The target is a fucolectin-7-like protein from oysters (Ostreidae), possibly a single domain of it.

Target sequence: MISIYNPSYQHASNAVDDVTVCTDGLSTAHTKREFSPWIKIDLQDVFDVAEVLAYNRQDAFGLRLHDLLITVDGNHCGFFKGPAARGDRILFLCPSGSVGRYVKLMIQSAEGEEDILCVCELQVYVQLSEGSGWGIEKM

Starting binder sequence: MLIFLFEDGRWRVYDVDRDEDREITFAEMLRILVRIASEESSRRYPPRIRLRIRQSAGSQVFHLTLGDRSVDIRKDLRTGRVTITIR

Backbone model:
Amino acid sequence: MISIYNPSYQHASNAVDDVTVCTDGLSTAHTKREFSPWIKIDLQDVFDVAEVLAYNRQDAFGLRLHDLLITVDGNHCGFFKGPAARGDRILFLCPSGSVGRYVKLMIQSAEGEEDILCVCELQVYVQLSEGSGWGIEKM
Amino acid sequence: MLIFLFEDGRWRVYDVDRDEDREITFAEMLRILVRIASEESSRRYPPRIRLRIRQSAGSQVFHLTLGDRSVDIRKDLRTGRVTITIR
């Protein structure tokens, strides 16, 4: 078993496993109640982000997922109006060339309102390009 | 041949052929693994490499696939612990 200690995450989640079946707040990543809550995912390096797939919680609080904005290093990837149904799988197709290290999920709260951002799992699909350090060029 | 070592919170790579080692970052380790997996694939180029990053509340998994082989690098987000599984 190889281990690394990494204390740097700004929005650490309360959930402790990556199972795709989420039934309550104990098994989901969520924020506190706040205006326009967000979660930021560090991909550990710069990638060309093609798709983001968000898995919603499967309990009655699934409707908390609405007006969800996805950005890659501050640039628009996609938007989901919602509210989501329980267990929804929401696919975001980022524009071509969405290169970045941080994928941010944010609920765009209405004026004067607070929300709770809850996701069960996020899957990020990246493209490995020639010359980017993530692909191998053959001669 | 490369050997990856984790000691005292730091990653090192040992190049057996050159008898050299050096400290590397997590991101650099990922790049090396992608390169190795690509070089082990078919002699046809470019190799079909897919990288998927799964993020849940407690973990982040880098799932690298190359043909019939895969490498999973799981990072426990609470402790920072990393585990590597090669299939």

All structures and changes in binding described here are computed predictions, and none has been confirmed by experiment.

The substitution p.Arg74Tyr is predicted to be favorable for binding. Arg74, on strand 6 of the binder, has no lasting contact with the target. Tyrosine only grazes target His11, and the binder settles a little differently. So light a touch hardly explains the gain, which may owe something to the repositioning. This design becomes the incumbent, the best so far and the basis for further substitutions.

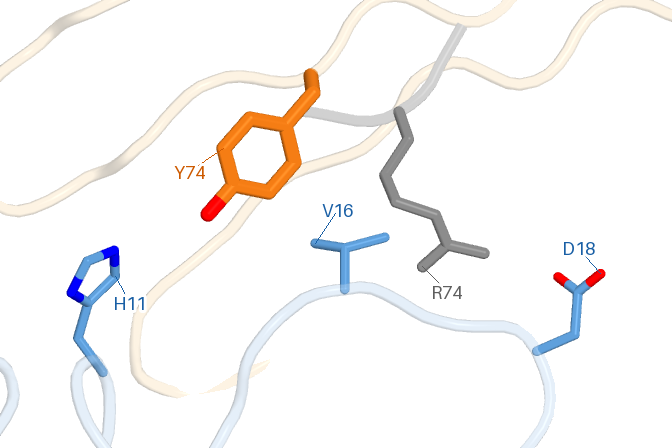
p.Arg74Tyr near target His11, Val16 and Asp18, with the old side chain in gray, the new one in orange and target residues in blue. The close-ups each come from a single predicted structure, whose polar contacts are dashed; the description keeps to bonds found in a majority of the models.

For p.Ala57Gly, the predicted consequence for complex formation is a large loss. The binder's Ala57 sits in a loop and rests against target Ala29, whereas the glycine design cannot be placed reliably on the target. Glycine removes the methyl group and frees the backbone, and either could unsettle this loop. Alanine stays.

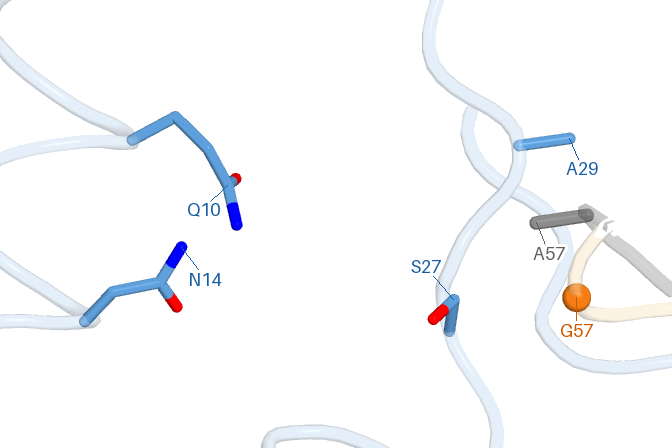
p.Ala57Gly with target Gln10, Asn14, Ser27 and Ala29.

Scoring p.Arg78His suggests essentially unchanged binding. Neither residue at this binder loop position engages the target consistently. The binder moves somewhat, losing the hydrogen bond from its Arg31 to the backbone of target Gly133 and the contact of its Pro47 with target Ile136, apparently at little net cost. The incumbent is kept.

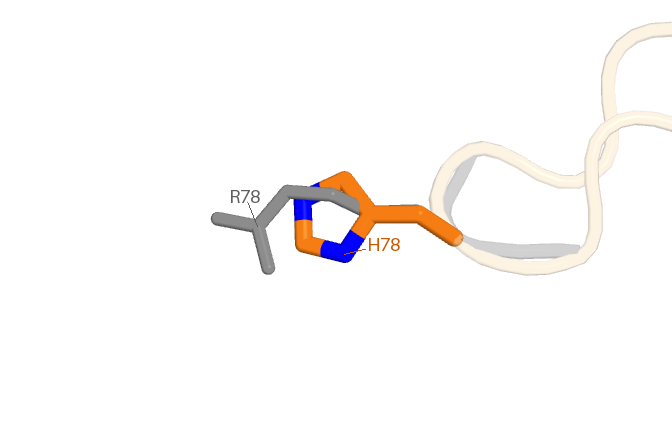
p.Arg78His, with the old binder laid onto the new pose and no target residue near enough to draw.

The modelled interaction of the p.Phe26Trp/p.Glu39Gln design is far weaker than the incumbent's. Both positions lie in the binder's helix 1, where Phe26 nestles against target Gln44, Asp45 and Phe47, and Glu39 only brushes target Met139. The variant has no dependable docked arrangement. A larger ring crowding the Phe26 site is a plausible cause, but the two substitutions are not separated, and neither is kept.

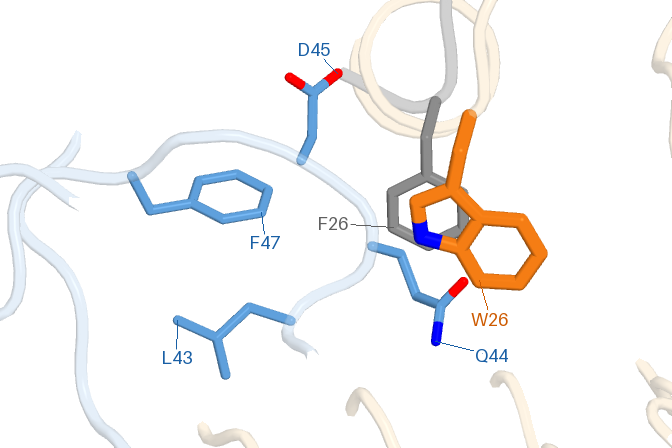
p.Phe26Trp, laid onto the earlier design's pose, with target Leu43, Gln44, Asp45 and Phe47.

With p.Leu51Ala, predicted affinity for the target decreases sharply. Leu51, on the binder's strand 4, forms a backbone hydrogen bond with target Val126 and lays its side chain against target Phe47, Val126 and Leu128. With alanine, no credible complex emerges. Alanine could still make the backbone bond, so the likely deficit is nonpolar bulk to cover this hydrophobic patch. Leucine is retained.

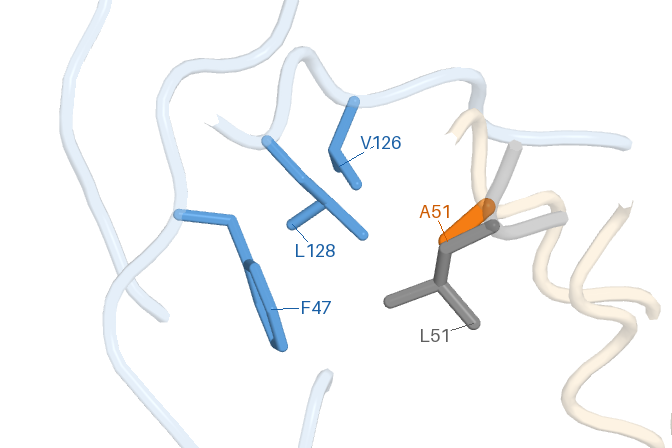
p.Leu51Ala with target Phe47, Val126 and Leu128.

Scoring of p.Gln55Leu places it far below the incumbent. Further along strand 4, the binder's Gln55 lies against target Ile41 and pairs its backbone with target Leu122. Leucine might seem a good partner for these nonpolar residues, yet its design finds no convincing placement. The contacts do not explain why, although leucine's earlier branching may fit less well than glutamine's slender chain. The substitution is dropped.

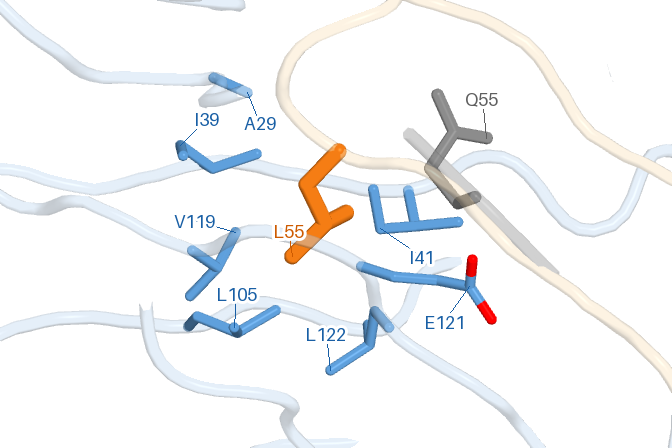
p.Gln55Leu, laid onto the earlier design's pose, with target residues including Ile41, Glu121 and Leu122.

The substitution p.Ala27Ser is expected to be about neutral for binding. In helix 1, the binder's Ala27 touches target Asp45 and hydrogen bonds to it through the backbone. Serine keeps that bond and adds one from its hydroxyl, but the binder adjusts and its Lys75 loses a hydrogen bond to target Gln44. These changes may offset each other, and an exposed hydrogen bond often gains little over bonding to water. The incumbent stands.

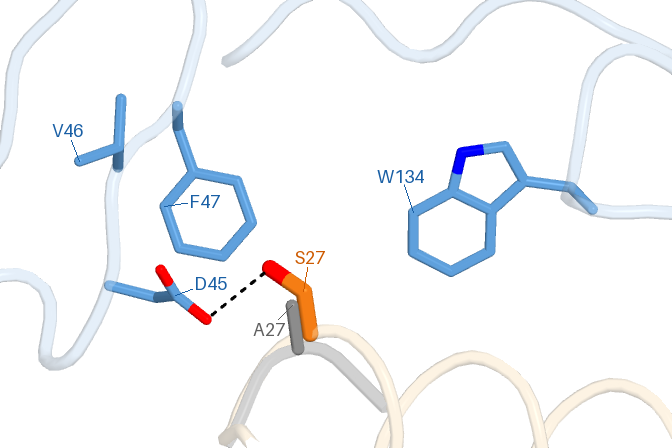
p.Ala27Ser with target Asp45, Val46, Phe47 and Trp134.

For p.Leu51His, the computed effect on complex formation is a severe loss. The leucine's contacts with target Phe47, Val126 and Leu128 give way to a model with no trustworthy binding position. Histidine has the bulk that alanine lacks, but its flat, polar ring is probably a poor match for this greasy surface. It is not adopted.

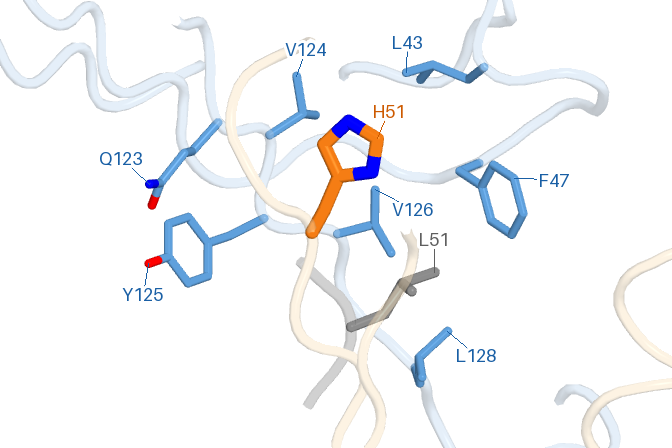
p.Leu51His, laid onto the earlier design's pose, with target residues including Phe47, Val126 and Leu128.

Scoring p.Leu51Pro suggests much poorer binding, and again no reliable complex forms in the model. Proline is nonpolar, but its short ring is unlikely to span the patch that leucine covers. It also lacks a backbone NH and tends to distort strands, which would threaten the pairing with target Val126. Leu51 remains.

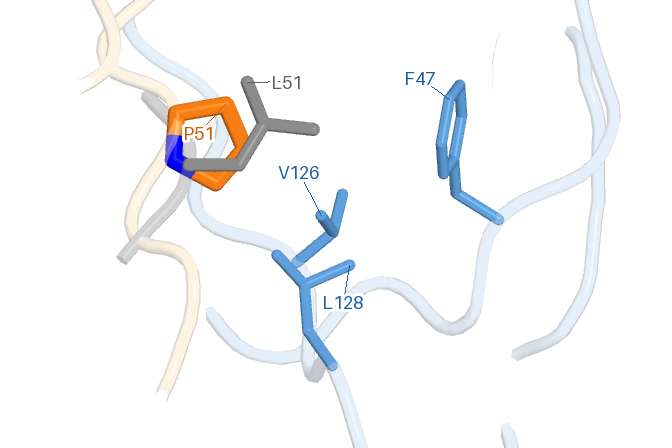
p.Leu51Pro, laid onto the earlier design's pose, with target Phe47, Val126 and Leu128.

The predicted interaction of the p.Phe26Gln/p.Ile53Leu design loses strength against the incumbent. The binder docks in a different way, with its Gln26 holding none of phenylalanine's contacts to target Gln44, Asp45 and Phe47. On strand 4, Ile53 touches target Leu43 and pairs with the backbone of target Val124, whereas Leu53 touches target Gln44 and pairs with target Met1. Losing either the aromatic ring or the strand-favoring isoleucine could be responsible. Both substitutions are discarded.

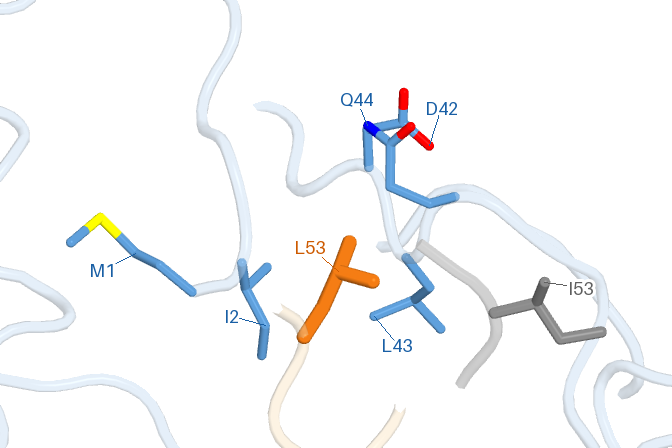
p.Ile53Leu, with the old binder laid onto the new pose, near target Met1, Ile2, Asp42, Leu43 and Gln44.

With p.Arg52Leu, predicted affinity for the target increases. The binder's Arg52, on strand 4, lies across target Gln123 and Tyr125 without forming a salt bridge. Leucine meets the same residues after a small movement of the binder. The site therefore seems to reward nonpolar contact, which leucine offers without a charge to solvate or a long chain to immobilize. This design is the new incumbent.

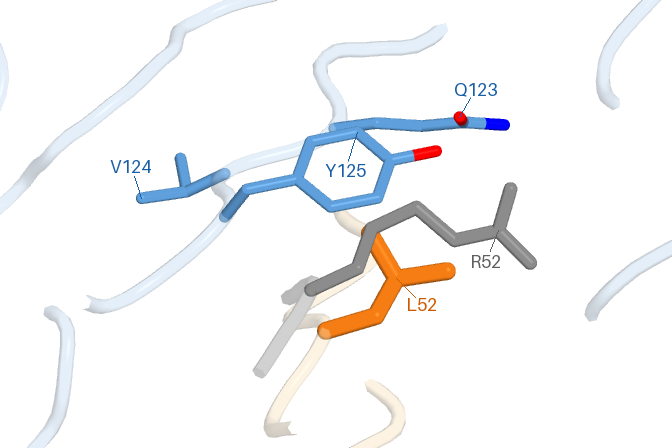
p.Arg52Leu with target Gln123, Val124 and Tyr125.

Scoring of p.Ala27Phe places it below the incumbent. The binder's Phe27 preserves the backbone hydrogen bond to target Asp45 and trades alanine's contact with that residue for contacts with target Phe47 and Trp134. As the binder resettles, its Val34 reaches target Trp134, while its Arg31 loses a hydrogen bond to the backbone of target Ser132. The added hydrophobic contact looks attractive, and the contacts alone do not account for the decline. The incumbent is unchanged.

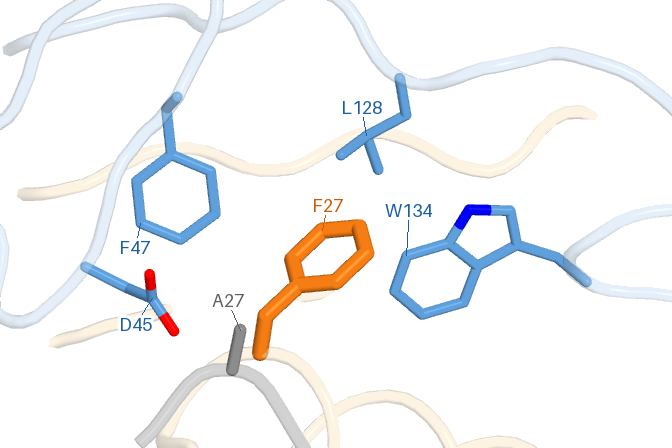
p.Ala27Phe with target Asp45, Phe47, Leu128 and Trp134.

The pair p.Ala27Phe/p.Lys75Leu is predicted to be favorable for binding. The binder's Phe27 again bonds to target Asp45 through its backbone and leans on target Trp134. On strand 6, Lys75 gives up its hydrogen bond to target Gln44, which Leu75 only skims. The binder's Trp11 now lies against that glutamine and hydrogen bonds to it, and its Ile49 gains contact with target Trp134. In the adjusted position, binder Arg31, Ala57 and Phe62 lose their links to target Ser132, Ala29 and Leu43, respectively.

Since p.Ala27Phe alone is a predicted loss, p.Lys75Leu makes the difference in this background, perhaps by opening Gln44 to the tryptophan. Whether it would help without Phe27 is untested. Both substitutions pass into the new incumbent.

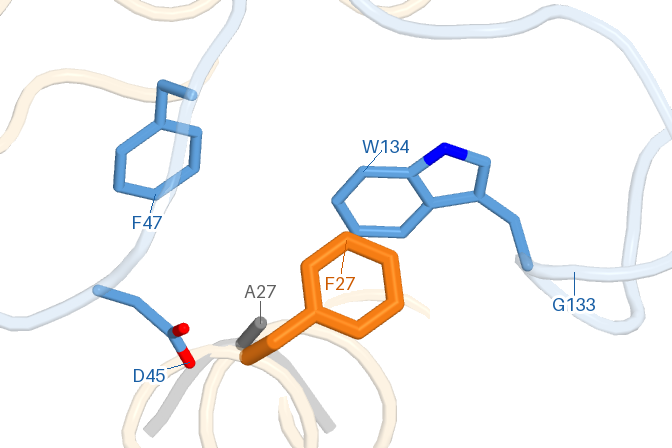
p.Ala27Phe, in the design that also carries p.Lys75Leu, with target Asp45, Phe47, Gly133 and Trp134.

For p.Arg48Gln, the predicted consequence for complex formation is no appreciable difference. Arg48, in a binder loop, makes no persistent contact, and after a modest repositioning glutamine only flanks target Leu128, Ser129 and Glu130. Neither side chain appears to contribute much at this margin of the interface. Arginine stays.

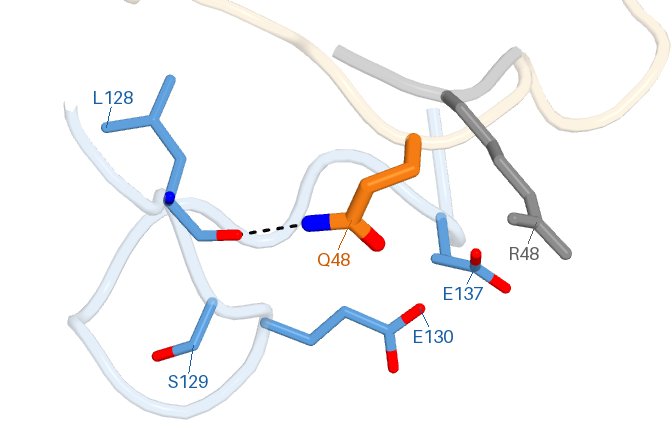
p.Arg48Gln, with the old binder laid onto the new pose, near target Leu128, Ser129, Glu130 and Glu137.

Scoring p.Arg48Gln/p.Ile49Gln suggests much the same binding as the incumbent's. The binder moves a little, and its Gln48 has no stable partner. At the start of strand 4, Ile49 contacts target Leu128 and Trp134, while Gln49 keeps Leu128, reaches target Ile136 and hydrogen bonds to Trp134. With p.Arg48Gln neutral alone, position 49 seems able to exchange some hydrophobic contact for a polar one. Neither substitution is carried forward.

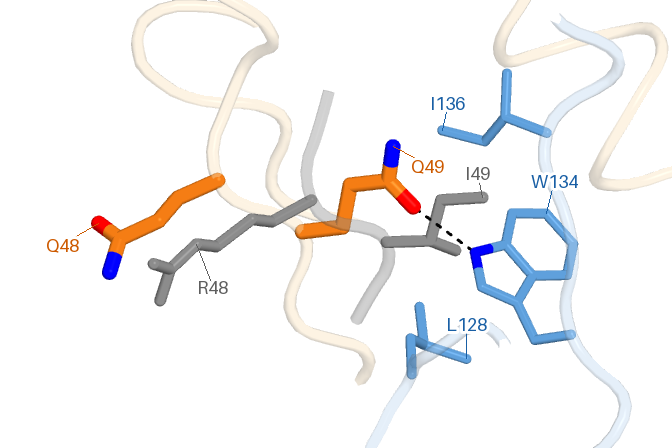
p.Arg48Gln/p.Ile49Gln with target Leu128, Trp134 and Ile136.

The computed interaction of the p.Gln60Ser design falls far short of the incumbent's. From strand 5, the binder's Gln60 hydrogen bonds to target Gln44 and to the backbone of target Asp42. The serine design yields no well-defined complex. Serine is also polar, but is probably too short to bridge these partners as the glutamine amide does. Gln60 is retained.

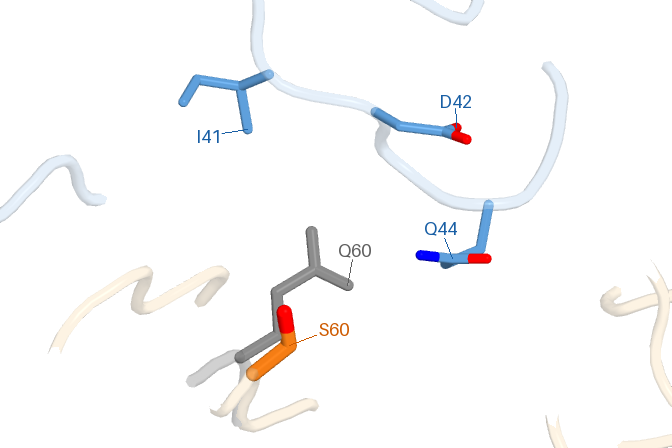
p.Gln60Ser, laid onto the earlier design's pose, with target Ile41, Asp42 and Gln44.

With p.Phe26Val, predicted affinity for the target decreases. The binder's Val26 still touches target Gln44 and makes a backbone hydrogen bond to target Asp45, but lacks the ring's snug contact with Asp45 and target Phe47. The binder also slips, and its Trp11 loses its hold on Gln44. Phenylalanine thus appears both to fill this site and to help position the neighboring contacts, and it stays.

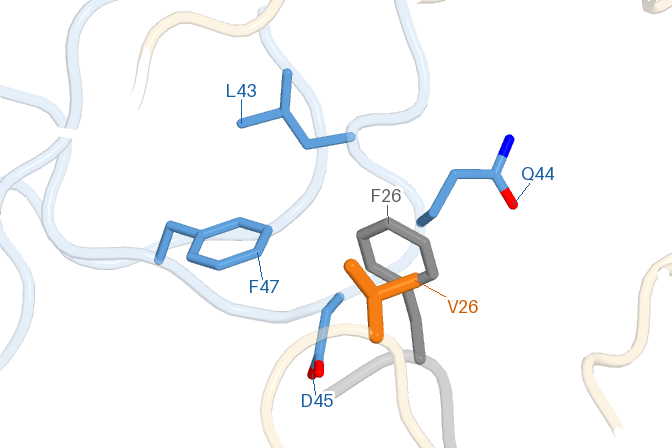
p.Phe26Val with target Leu43, Gln44, Asp45 and Phe47.

Scoring of p.Pro46Lys/p.Leu51Gln places it far below the incumbent. Pro46, in a binder loop, only just reaches target Ile136 and Lys138, while Leu51 covers target Phe47, Val126 and Leu128. The variant cannot be docked with any certainty. A polar amide on that hydrophobic patch is the likelier cause, given the other Leu51 variants, but a looser loop or a new positive charge near target Lys138 may contribute. Neither substitution is kept.

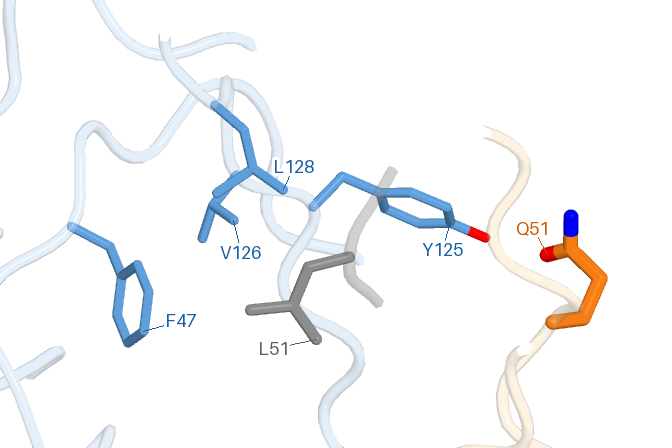
p.Leu51Gln, laid onto the earlier design's pose, with target Phe47, Tyr125, Val126 and Leu128.

The best design overall carries p.Ala27Phe/p.Arg52Leu/p.Arg74Tyr/p.Lys75Leu. It is predicted to bind far better than the starting design, and its interface is modelled with confidence.

Final binder sequence: MLIFLFEDGRWRVYDVDRDEDREITFFEMLRILVRIASEESSRRYPPRIRLLIRQSAGSQVFHLTLGDRSVDIYLDLRTGRVTITIR

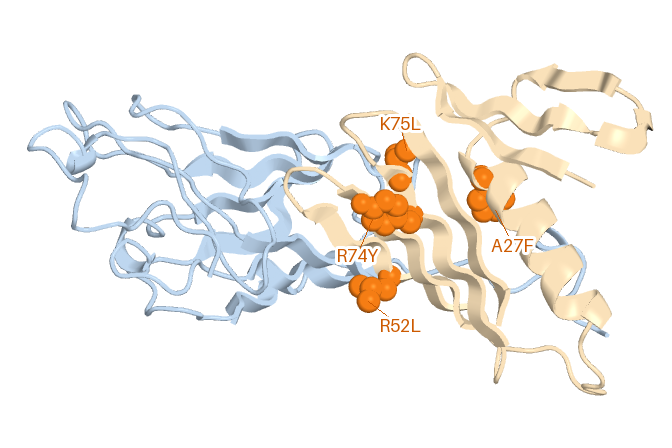
The whole final complex, with the target in pale blue, the binder in pale orange and the side chains that differ from the start as orange spheres.

The predictions favor a binder that runs a strand alongside the target's, with the backbones of binder residues 51, 53 and 55 bonded to target Val126, Val124 and Leu122. On that strand they favor leucine at 51 for the hydrophobic patch of target Phe47, Val126 and Leu128, leucine over arginine at 52 against target Gln123 and Tyr125, and glutamine over leucine at 55. Binder Ile53 contacts target Leu43 and Phe47, though it is never varied alone, and the unvaried Arg54 forms a salt bridge with target Glu121.

Around target Gln44, the preferred binder residues are phenylalanine at 26, a long hydrogen-bonding glutamine at 60, and Trp11 within reach. Target Trp134 and Ile136 offer a further nonpolar surface, covered by helix 1 and its neighboring residues. Binder Phe27 is favored there only in the company of Leu75, and Tyr74 is favored for reasons its contacts leave unclear.

Binder positions 48, 49 and 78 tolerate the replacements tried, with no predicted benefit. The models argue against small, polar or proline residues at 51, glycine at 57, and shortening the side chain at 26 or 60. They also caution against judging a substitution by its new contacts alone, since its effect can depend on how the rest of the binder settles.